# Nanobody edits against shikimate kinase from Cytophagia

Target sequence: MQHLRLFLVGLAGSGKSTLGKQLAERLGAPFYDLDSQIENRVGMSIPEYFSQQGQANFRIQESECLNELIATQDSFVLATGGGAPCFHFNMDAMNEHGTTIYLDVNPGDLALRILEDGVENRPLLKSYDQQDLIAEIRAMKEKRQGFYQQAQIKIRDNQITVDMIVSELKSAGKL

Starting nanobody, numbered sequentially along the chain: EVQLVESGGGLVQAGGSLRLSCVASGILHSMDDMAWYRQPPGNERDWVATIDFLYISYADSVKGRFTVSRDNAKNTLYLQMNSLEPEDTATYYCWDELEDIWGQGTLVTVSS

Computed backbone of the complex, before any changes:
Amino acid sequence: MQHLRLFLVGLAGSGKSTLGKQLAERLGAPFYDLDSQIENRVGMSIPEYFSQQGQANFRIQESECLNELIATQDSFVLATGGGAPCFHFNMDAMNEHGTTIYLDVNPGDLALRILEDGVENRPLLKSYDQQDLIAEIRAMKEKRQGFYQQAQIKIRDNQITVDMIVSELKSAGKL
Amino acid sequence: EVQLVESGGGLVQAGGSLRLSCVASGILHSMDDMAWYRQPPGNERDWVATIDFLYISYADSVKGRFTVSRDNAKNTLYLQMNSLEPEDTATYYCWDELEDIWGQGTLVTVSS
């Protein structure tokens, strides 16, 4: 079990970081958050980087950071940003060099999580009622689904747990 | 097979406003992971704004004056441009990053 690279993919709010930390602790592996690794690499926050360098340059940094982790680290659990699988053949790289796990939380449950976390902190969401937010999340999921469905492990549940992830990894012969 | 068509450009006086539209054709399109760029005459294409589901980011030169919005039901991305300055003169493009598709652009000319 020395070369265990696990990549968590899915929409924002699906629990990638929380479950990723718990999974890494359970397996005795390092945990990384790709967005944090990008911020360390560029020396500023992601919002600052977007403001200065724009969207296309961020995606380049995201891909380079991912490939650097793959090249230098033999074992980890990596929480990826929701868009990371969708650009620069990142999903292919993750599937080639480790095991991808799609945390498939339905749009209705994601909407509730986003609303509870703070509409006040996200002024863009002020004008959405719950139905509108669910529709926006569904549209984003459909646009990205072709990438997420390439994951080797897919877990669809309202309340995904580390035990479920470990069980699926064992069933697939990855543990 | 996804096409982007910008519209709403034109000639406007300094201090004026315009609203640009970017309409996507194609099946099942989310107006997410998209950006507005502009190309001033004789210059390189500059980033203006990005929309990523929960976040909208703006270039410093347009913050407070430009607002991005979307209507996924209409497959449309909007750029509301207020307090226009002559330096905002450019051809404005929308870009769908996931599909790597650019529109043909719409010209905005801001006269002094």

All structures and outcomes here were computed with a structural model and remain unverified by experiment.

## Round 1: leucine in place of Ser30

The variant with leucine in place of binder Ser30 was predicted to bind worse than the starting design, which remained the reference. In CDR1, serine had rested against target Ala139 and Lys143, with a backbone hydrogen bond to the lysine. The variant could not be placed reliably on the target, perhaps because leucine was too bulky to lie so close to this helix.

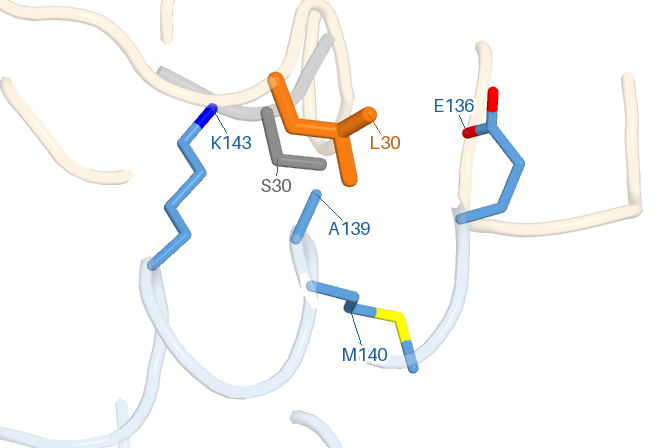
Leucine in place of binder Ser30 near target Ala139 and Lys143, with the old side chain gray, the new one orange and target residues blue. Only one of the repeated predictions is pictured each time, with dashes for its possible hydrogen bonds; the description keeps to bonds found in a majority of the models.

## Round 2: isoleucine in place of Tyr55, threonine in place of Ile56

The computed verdict on these two CDR2 edits was improved binding, and the variant became the reference. Binder Tyr55 had only grazed target Arg122 and Leu124, whereas isoleucine settled against Asn121. Threonine kept the contact of binder Ile56 with target Leu124. Elsewhere, binder Tyr58 gained a backbone hydrogen bond to target Ser51, while binder Asp33 lost target Arg59 and Phe87. Smaller side chains may have fitted better here, but neither edit could be credited alone.

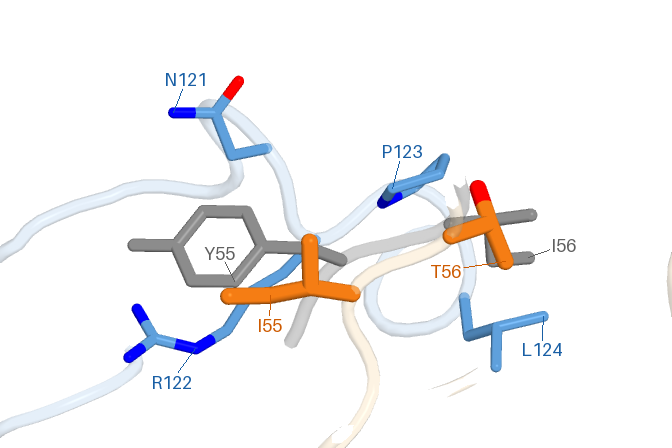
Isoleucine in place of binder Tyr55 and threonine in place of Ile56, with target Asn121, Arg122 and Leu124.

## Round 3: histidine in place of Asp33, valine in place of Phe53

Assessed against the target, this pair showed a large predicted loss in affinity and was discarded. Binder Asp33 had formed a salt bridge with target Arg144, and the CDR2 ring of binder Phe53 had touched target Ala12, Ile114 and Met140. No dependable binding arrangement emerged. Removing a negative charge and shrinking a hydrophobic side chain could each have contributed.

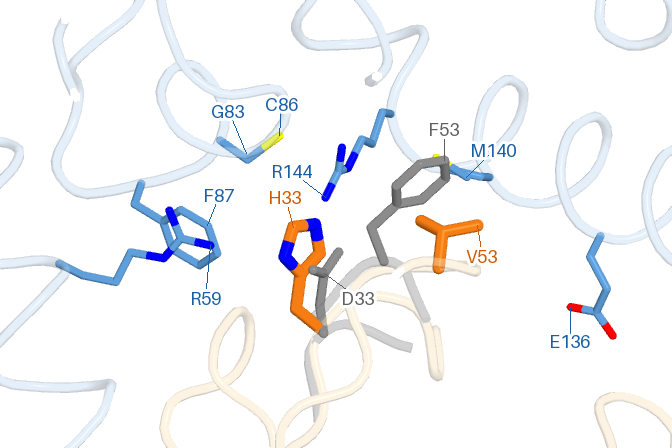
Histidine in place of binder Asp33 and valine in place of Phe53, with target Arg59, Met140 and Arg144.

## Round 4: isoleucine in place of Thr50, glutamine in place of Glu97

With these edits, modelled binding held about steady, and the reference was retained. In CDR2, binder Ile50 still touched target Phe50 and Gln55 but lacked threonine's hydrogen bond to Gln55. In CDR3, binder Gln97 kept glutamate's contacts with target Gln55 and Phe87 but lost the salt bridge to Arg59. Both lost interactions appeared dispensable, although compensation, such as a new hydrogen bond from binder Ser30 to target Glu136, was possible.

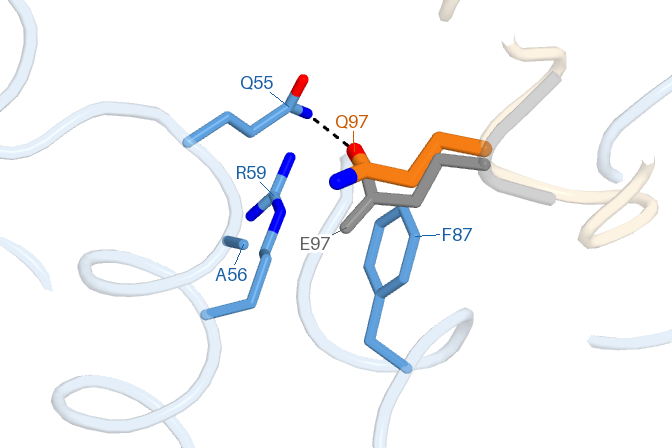
Glutamine in place of binder Glu97, with target Gln55, Arg59 and Phe87.

## Round 5: lysine in place of Leu54, valine in place of Leu98

Predicted binding went down sharply for this pair, which was dropped. Binder Leu54 in CDR2 had lain among target Arg122, Leu124, Leu125 and Tyr128, and binder Leu98 in CDR3 among target Cys86, Phe87, Lys143 and Phe147. The model found no convincing complex. Lysine may have brought an unwelcome positive charge near Arg122, and valine may have underfilled its largely hydrophobic site; the effects were not separated.

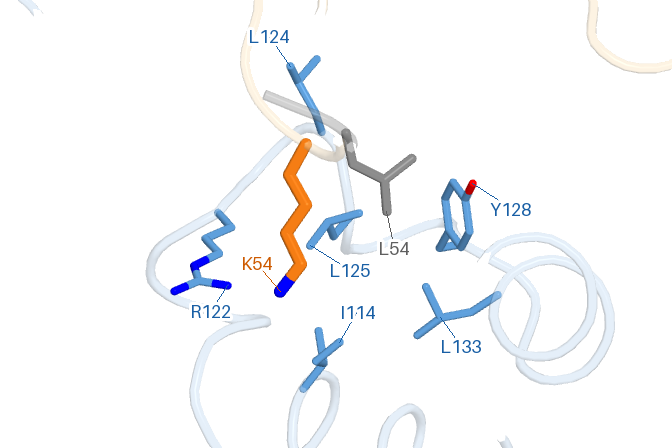
Lysine in place of binder Leu54, with target Arg122, Leu124, Leu125 and Tyr128.

## Round 6: glutamate in place of Leu54

Glutamate in place of binder Leu54 gave a worse predicted binder and was not kept. It formed a salt bridge with target Arg122 and a backbone hydrogen bond with Leu124, but gave up leucine's packing against Leu124, Leu125 and Tyr128. Binder Asp52 also lost its salt bridges to target Arg59 and Arg144. The new polar contacts apparently did not repay these losses, suggesting that the position favored a hydrophobic residue.

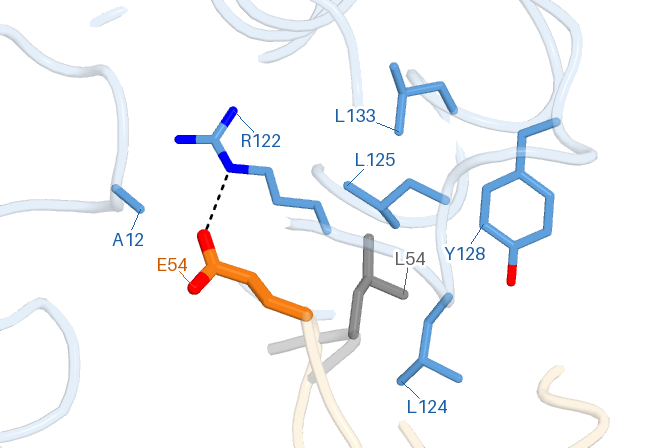
Glutamate in place of binder Leu54, with target Arg122, Leu124, Leu125 and Tyr128.

## Round 7: alanine in place of Trp95, tryptophan in place of Leu98

The variant with both CDR3 edits was predicted to bind far worse and was dropped. Binder Trp95 had covered target Ala56, and binder Leu98 had occupied the site beside target Phe87 and Phe147. The resulting complex was too uncertain to interpret. Alanine may have left a gap, or the new tryptophan may have crowded a site suited to leucine.

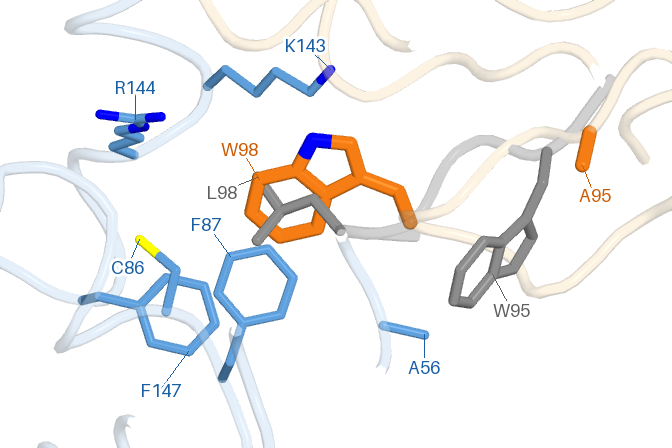
Alanine in place of binder Trp95 and tryptophan in place of Leu98, with target Ala56, Phe87 and Phe147.

## Round 8: tyrosine in place of Ser57

The modelled verdict on tyrosine in place of binder Ser57 was improved binding, making this the reference. Serine, in CDR2, had touched only target Phe50, while tyrosine also reached Pro47 on the same helix. Aromatic rings pack well against proline and phenylalanine, so the broader nonpolar contact probably helped, despite the loss of binder Tyr58's hydrogen bond to target Ser51.

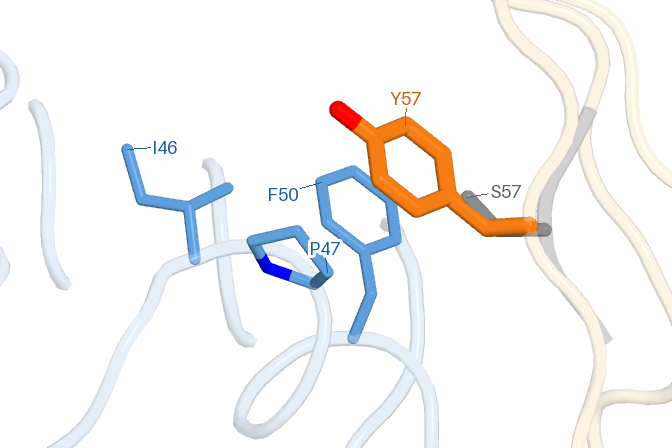
Tyrosine in place of binder Ser57, with target Pro47 and Phe50.

## Round 9: valine in place of Tyr57

Valine in place of binder Tyr57 brought a predicted loss in affinity, so tyrosine stayed. Valine touched target Phe50 but, like the original serine, fell short of Pro47. This suggested that hydrophobicity alone was insufficient and that the ring's reach mattered.

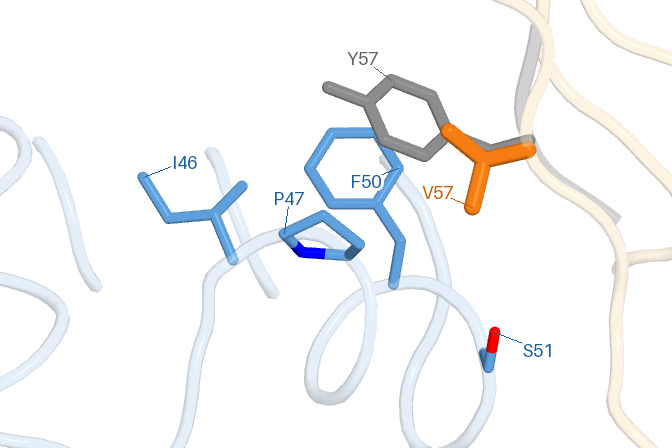
Valine in place of binder Tyr57, with target Pro47 and Phe50.

## Round 10: glutamate in place of Asp96

With glutamate in place of binder Asp96, computed binding was essentially unchanged, and the edit was not adopted. Both acids formed a salt bridge from CDR3 to target Lys143, whose long, flexible side chain presumably accommodated either length.

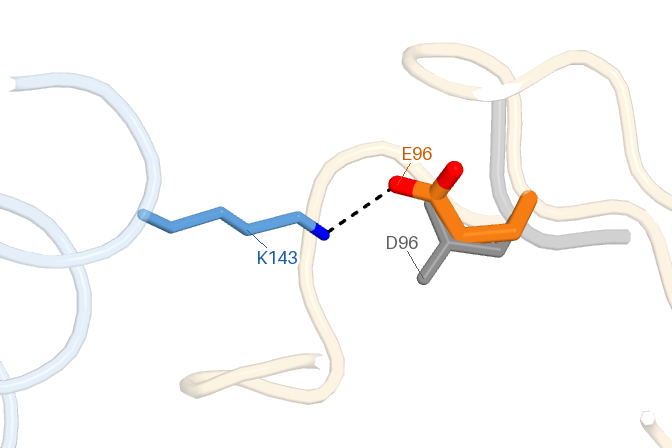
Glutamate in place of binder Asp96, with target Lys143.

## Round 11: serine in place of Asp33

For serine in place of binder Asp33, predicted binding stayed about level, and the reference stood. In that reference, aspartate formed salt bridges with target Arg59 and Arg144 and touched Phe87. Serine exchanged these for a backbone hydrogen bond to target Gln55. The charge therefore seemed inessential, so its removal alone was unlikely to explain round 3.

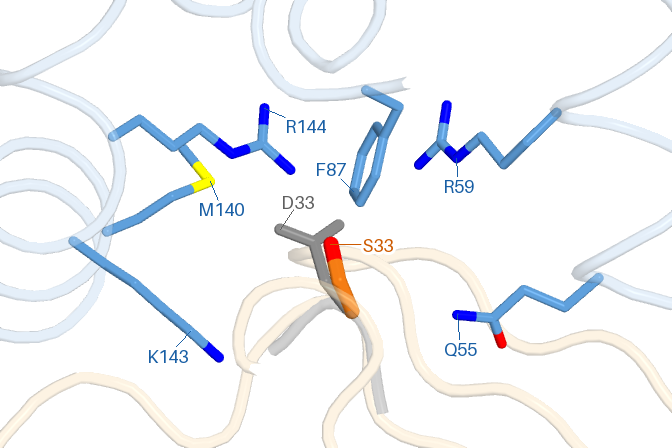
Serine in place of binder Asp33, with target Gln55, Arg59, Phe87 and Arg144.

## Round 12: leucine in place of Ala35, arginine in place of Leu54

These edits gave a much worse predicted binder and were discarded. Leucine in CDR1 pressed against target Gln55, which binder Ala35 had only brushed, while neighboring binder Thr50 lost contact with target Phe50. Binder Arg54 kept target Leu133 and formed a salt bridge with Glu136, but lost leucine's contacts with Arg122 and Tyr128. A charge again seemed ill suited to position 54, though crowding at position 35 could have shared the blame.

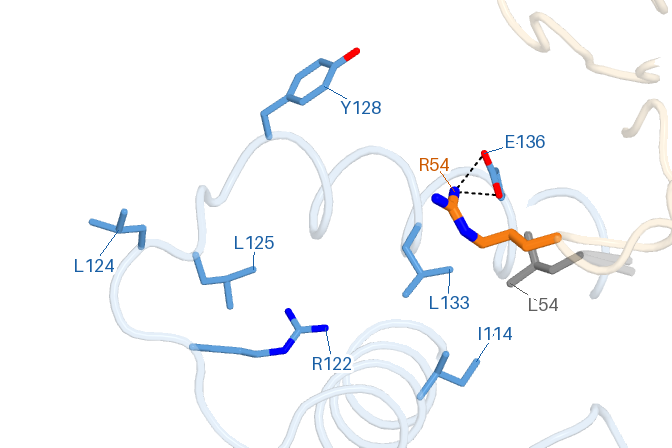
Arginine in place of binder Leu54, with target Arg122, Tyr128, Leu133 and Glu136.

## Round 13: aspartate in place of Glu97, alanine in place of Leu98

The doubly shortened CDR3 variant was predicted to bind worse and was dropped. Binder Asp97 retained target Phe87 and the hydrogen bond to Gln55 but no longer reached Arg59. Binder Ala98 touched only target Lys143, leaving Cys86, Phe87 and Phe147 behind. Because round 4 had tolerated losing the Arg59 salt bridge, the vacated hydrophobic site was the likelier, though unproven, cause.

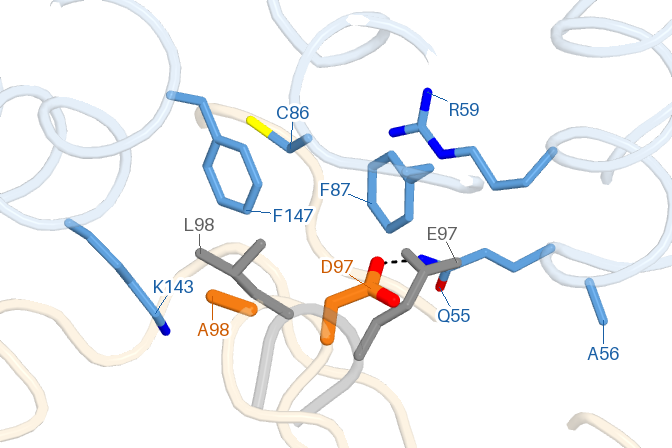
Aspartate in place of binder Glu97 and alanine in place of Leu98, with target Arg59, Cys86, Phe87 and Phe147.

## Round 14: isoleucine in place of Phe53

The predicted verdict on isoleucine in place of binder Phe53 was reduced binding, and phenylalanine stayed. Isoleucine kept target Ile137 and Met140 but lost Ala12 and Ile114, although binder Leu54 picked up the latter. A smaller, branched side chain apparently could not span this hydrophobic surface, consistent with the valine-containing variant of round 3.

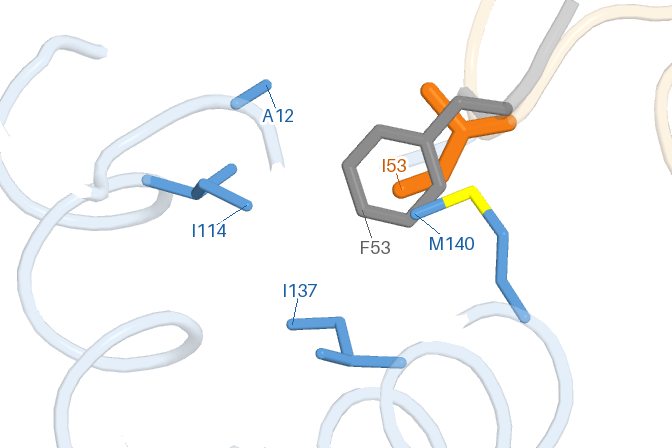
Isoleucine in place of binder Phe53, with target Ala12, Ile114, Ile137 and Met140.

## Round 15: proline in place of Glu97

Proline in place of binder Glu97 showed a computed gain in affinity, and the variant became the reference. Proline kept only the contact with target Phe87, giving up Gln55 and Arg59. In CDR1, binder Ser30 gained contact with target Met140, and binder Asp33 gained packing and a backbone hydrogen bond with target Lys143. Proline's own contacts did not explain the improvement; it may have stiffened CDR3 in a favorable shape.

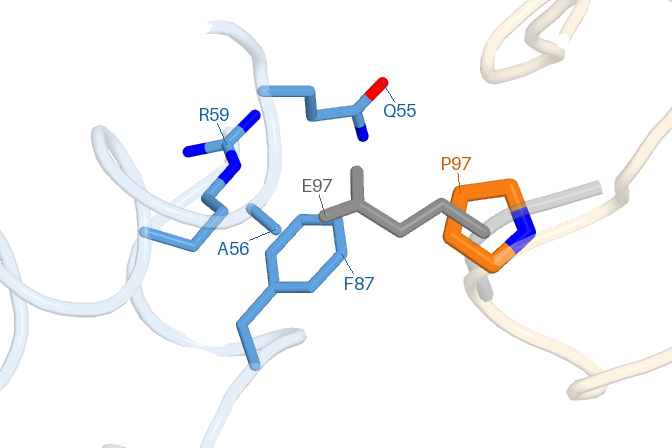
Proline in place of binder Glu97, with target Gln55, Arg59 and Phe87.

## Round 16: glutamine in place of Thr56

With glutamine in place of binder Thr56, modelled binding weakened greatly, so threonine was kept. Threonine had touched target Pro123 and Leu124, but glutamine reached only Leu124. Binder Ser30 and Asp32 also lost target Met140, and Asp32 came close to the like-charged target Glu136. A compact, branched side chain may have been needed to seat CDR2 without disturbing CDR1.

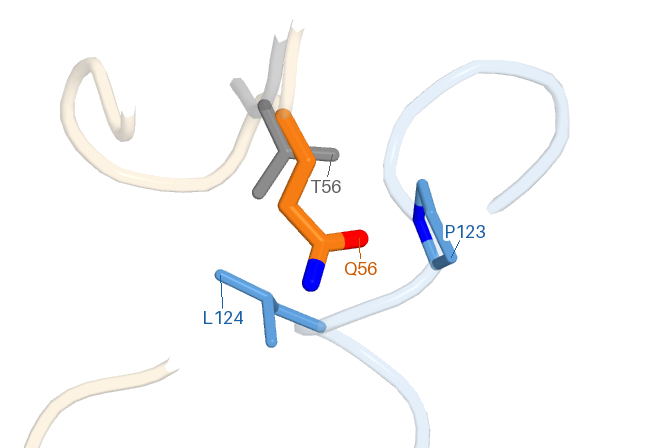
Glutamine in place of binder Thr56, with target Pro123 and Leu124.

## Round 17: arginine in place of Ile51

For arginine in place of binder Ile51, predicted binding went down, and the edit was rejected. This CDR2 position traded nonpolar contact with target Leu124 for a hydrogen bond to Tyr128, while binder Asp33 lost its hold on target Lys143. As at position 54, a polar contact seemed a poor substitute for hydrophobic packing.

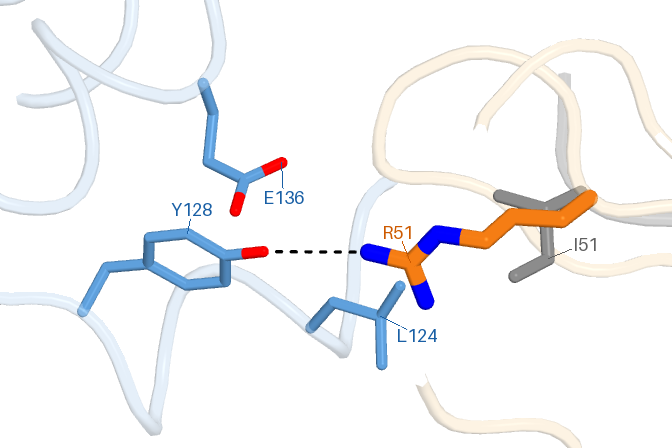
Arginine in place of binder Ile51, with target Leu124 and Tyr128.

## Final design and what the predictions favored

The best design was the round 15 reference, carrying Ile55, Thr56, Tyr57 and Pro97. It was predicted to bind far better than the start, with a confidently modelled interface.

Final sequence: EVQLVESGGGLVQAGGSLRLSCVASGILHSMDDMAWYRQPPGNERDWVATIDFLITYYADSVKGRFTVSRDNAKNTLYLQMNSLEPEDTATYYCWDPLEDIWGQGTLVTVSS

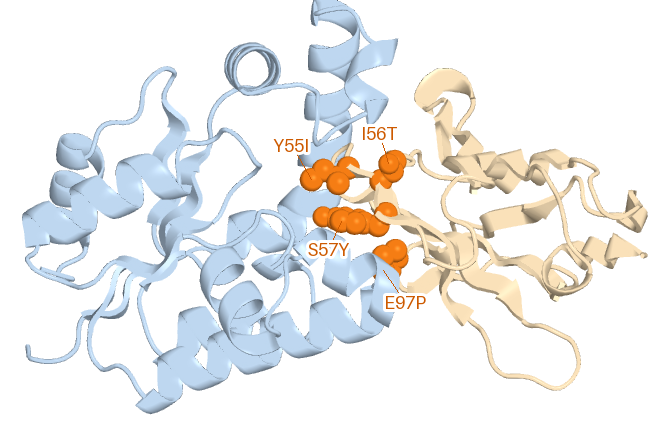
The final complex, with the target pale blue, the binder pale orange and side chains that differ from the start as orange spheres.

The predictions favored a largely hydrophobic CDR2: on the binder, an aromatic ring at 53 against target Ala12, Ile114 and Met140, leucine at 54 against Arg122 and Leu125, and isoleucine at 51 against Leu124. Compact, branched residues suited binder positions 55 and 56 along target Arg122 to Leu124, and tyrosine at 57 covered target Pro47 and Phe50.

In CDR3, they favored proline at 97 beside target Phe87 and, on evidence from paired edits only, leucine at 98 against target Cys86, Phe87 and Lys143. Either acid served at 96 opposite target Lys143. In CDR1, a small residue at 30 suited the helix bearing that lysine. Binder Asp52, paired with target Arg59 and Arg144, and the framework contacts with target Phe50, Ser51 and Glu136 were present but never edited.

The predictions argued against added bulk at binder position 30, charge at 51 or 54, a long polar residue at 56, and loss of the rings at 53 or 57. Salt bridges from binder positions 33 and 97 appeared expendable, and new polar contacts did not make up for lost hydrophobic packing.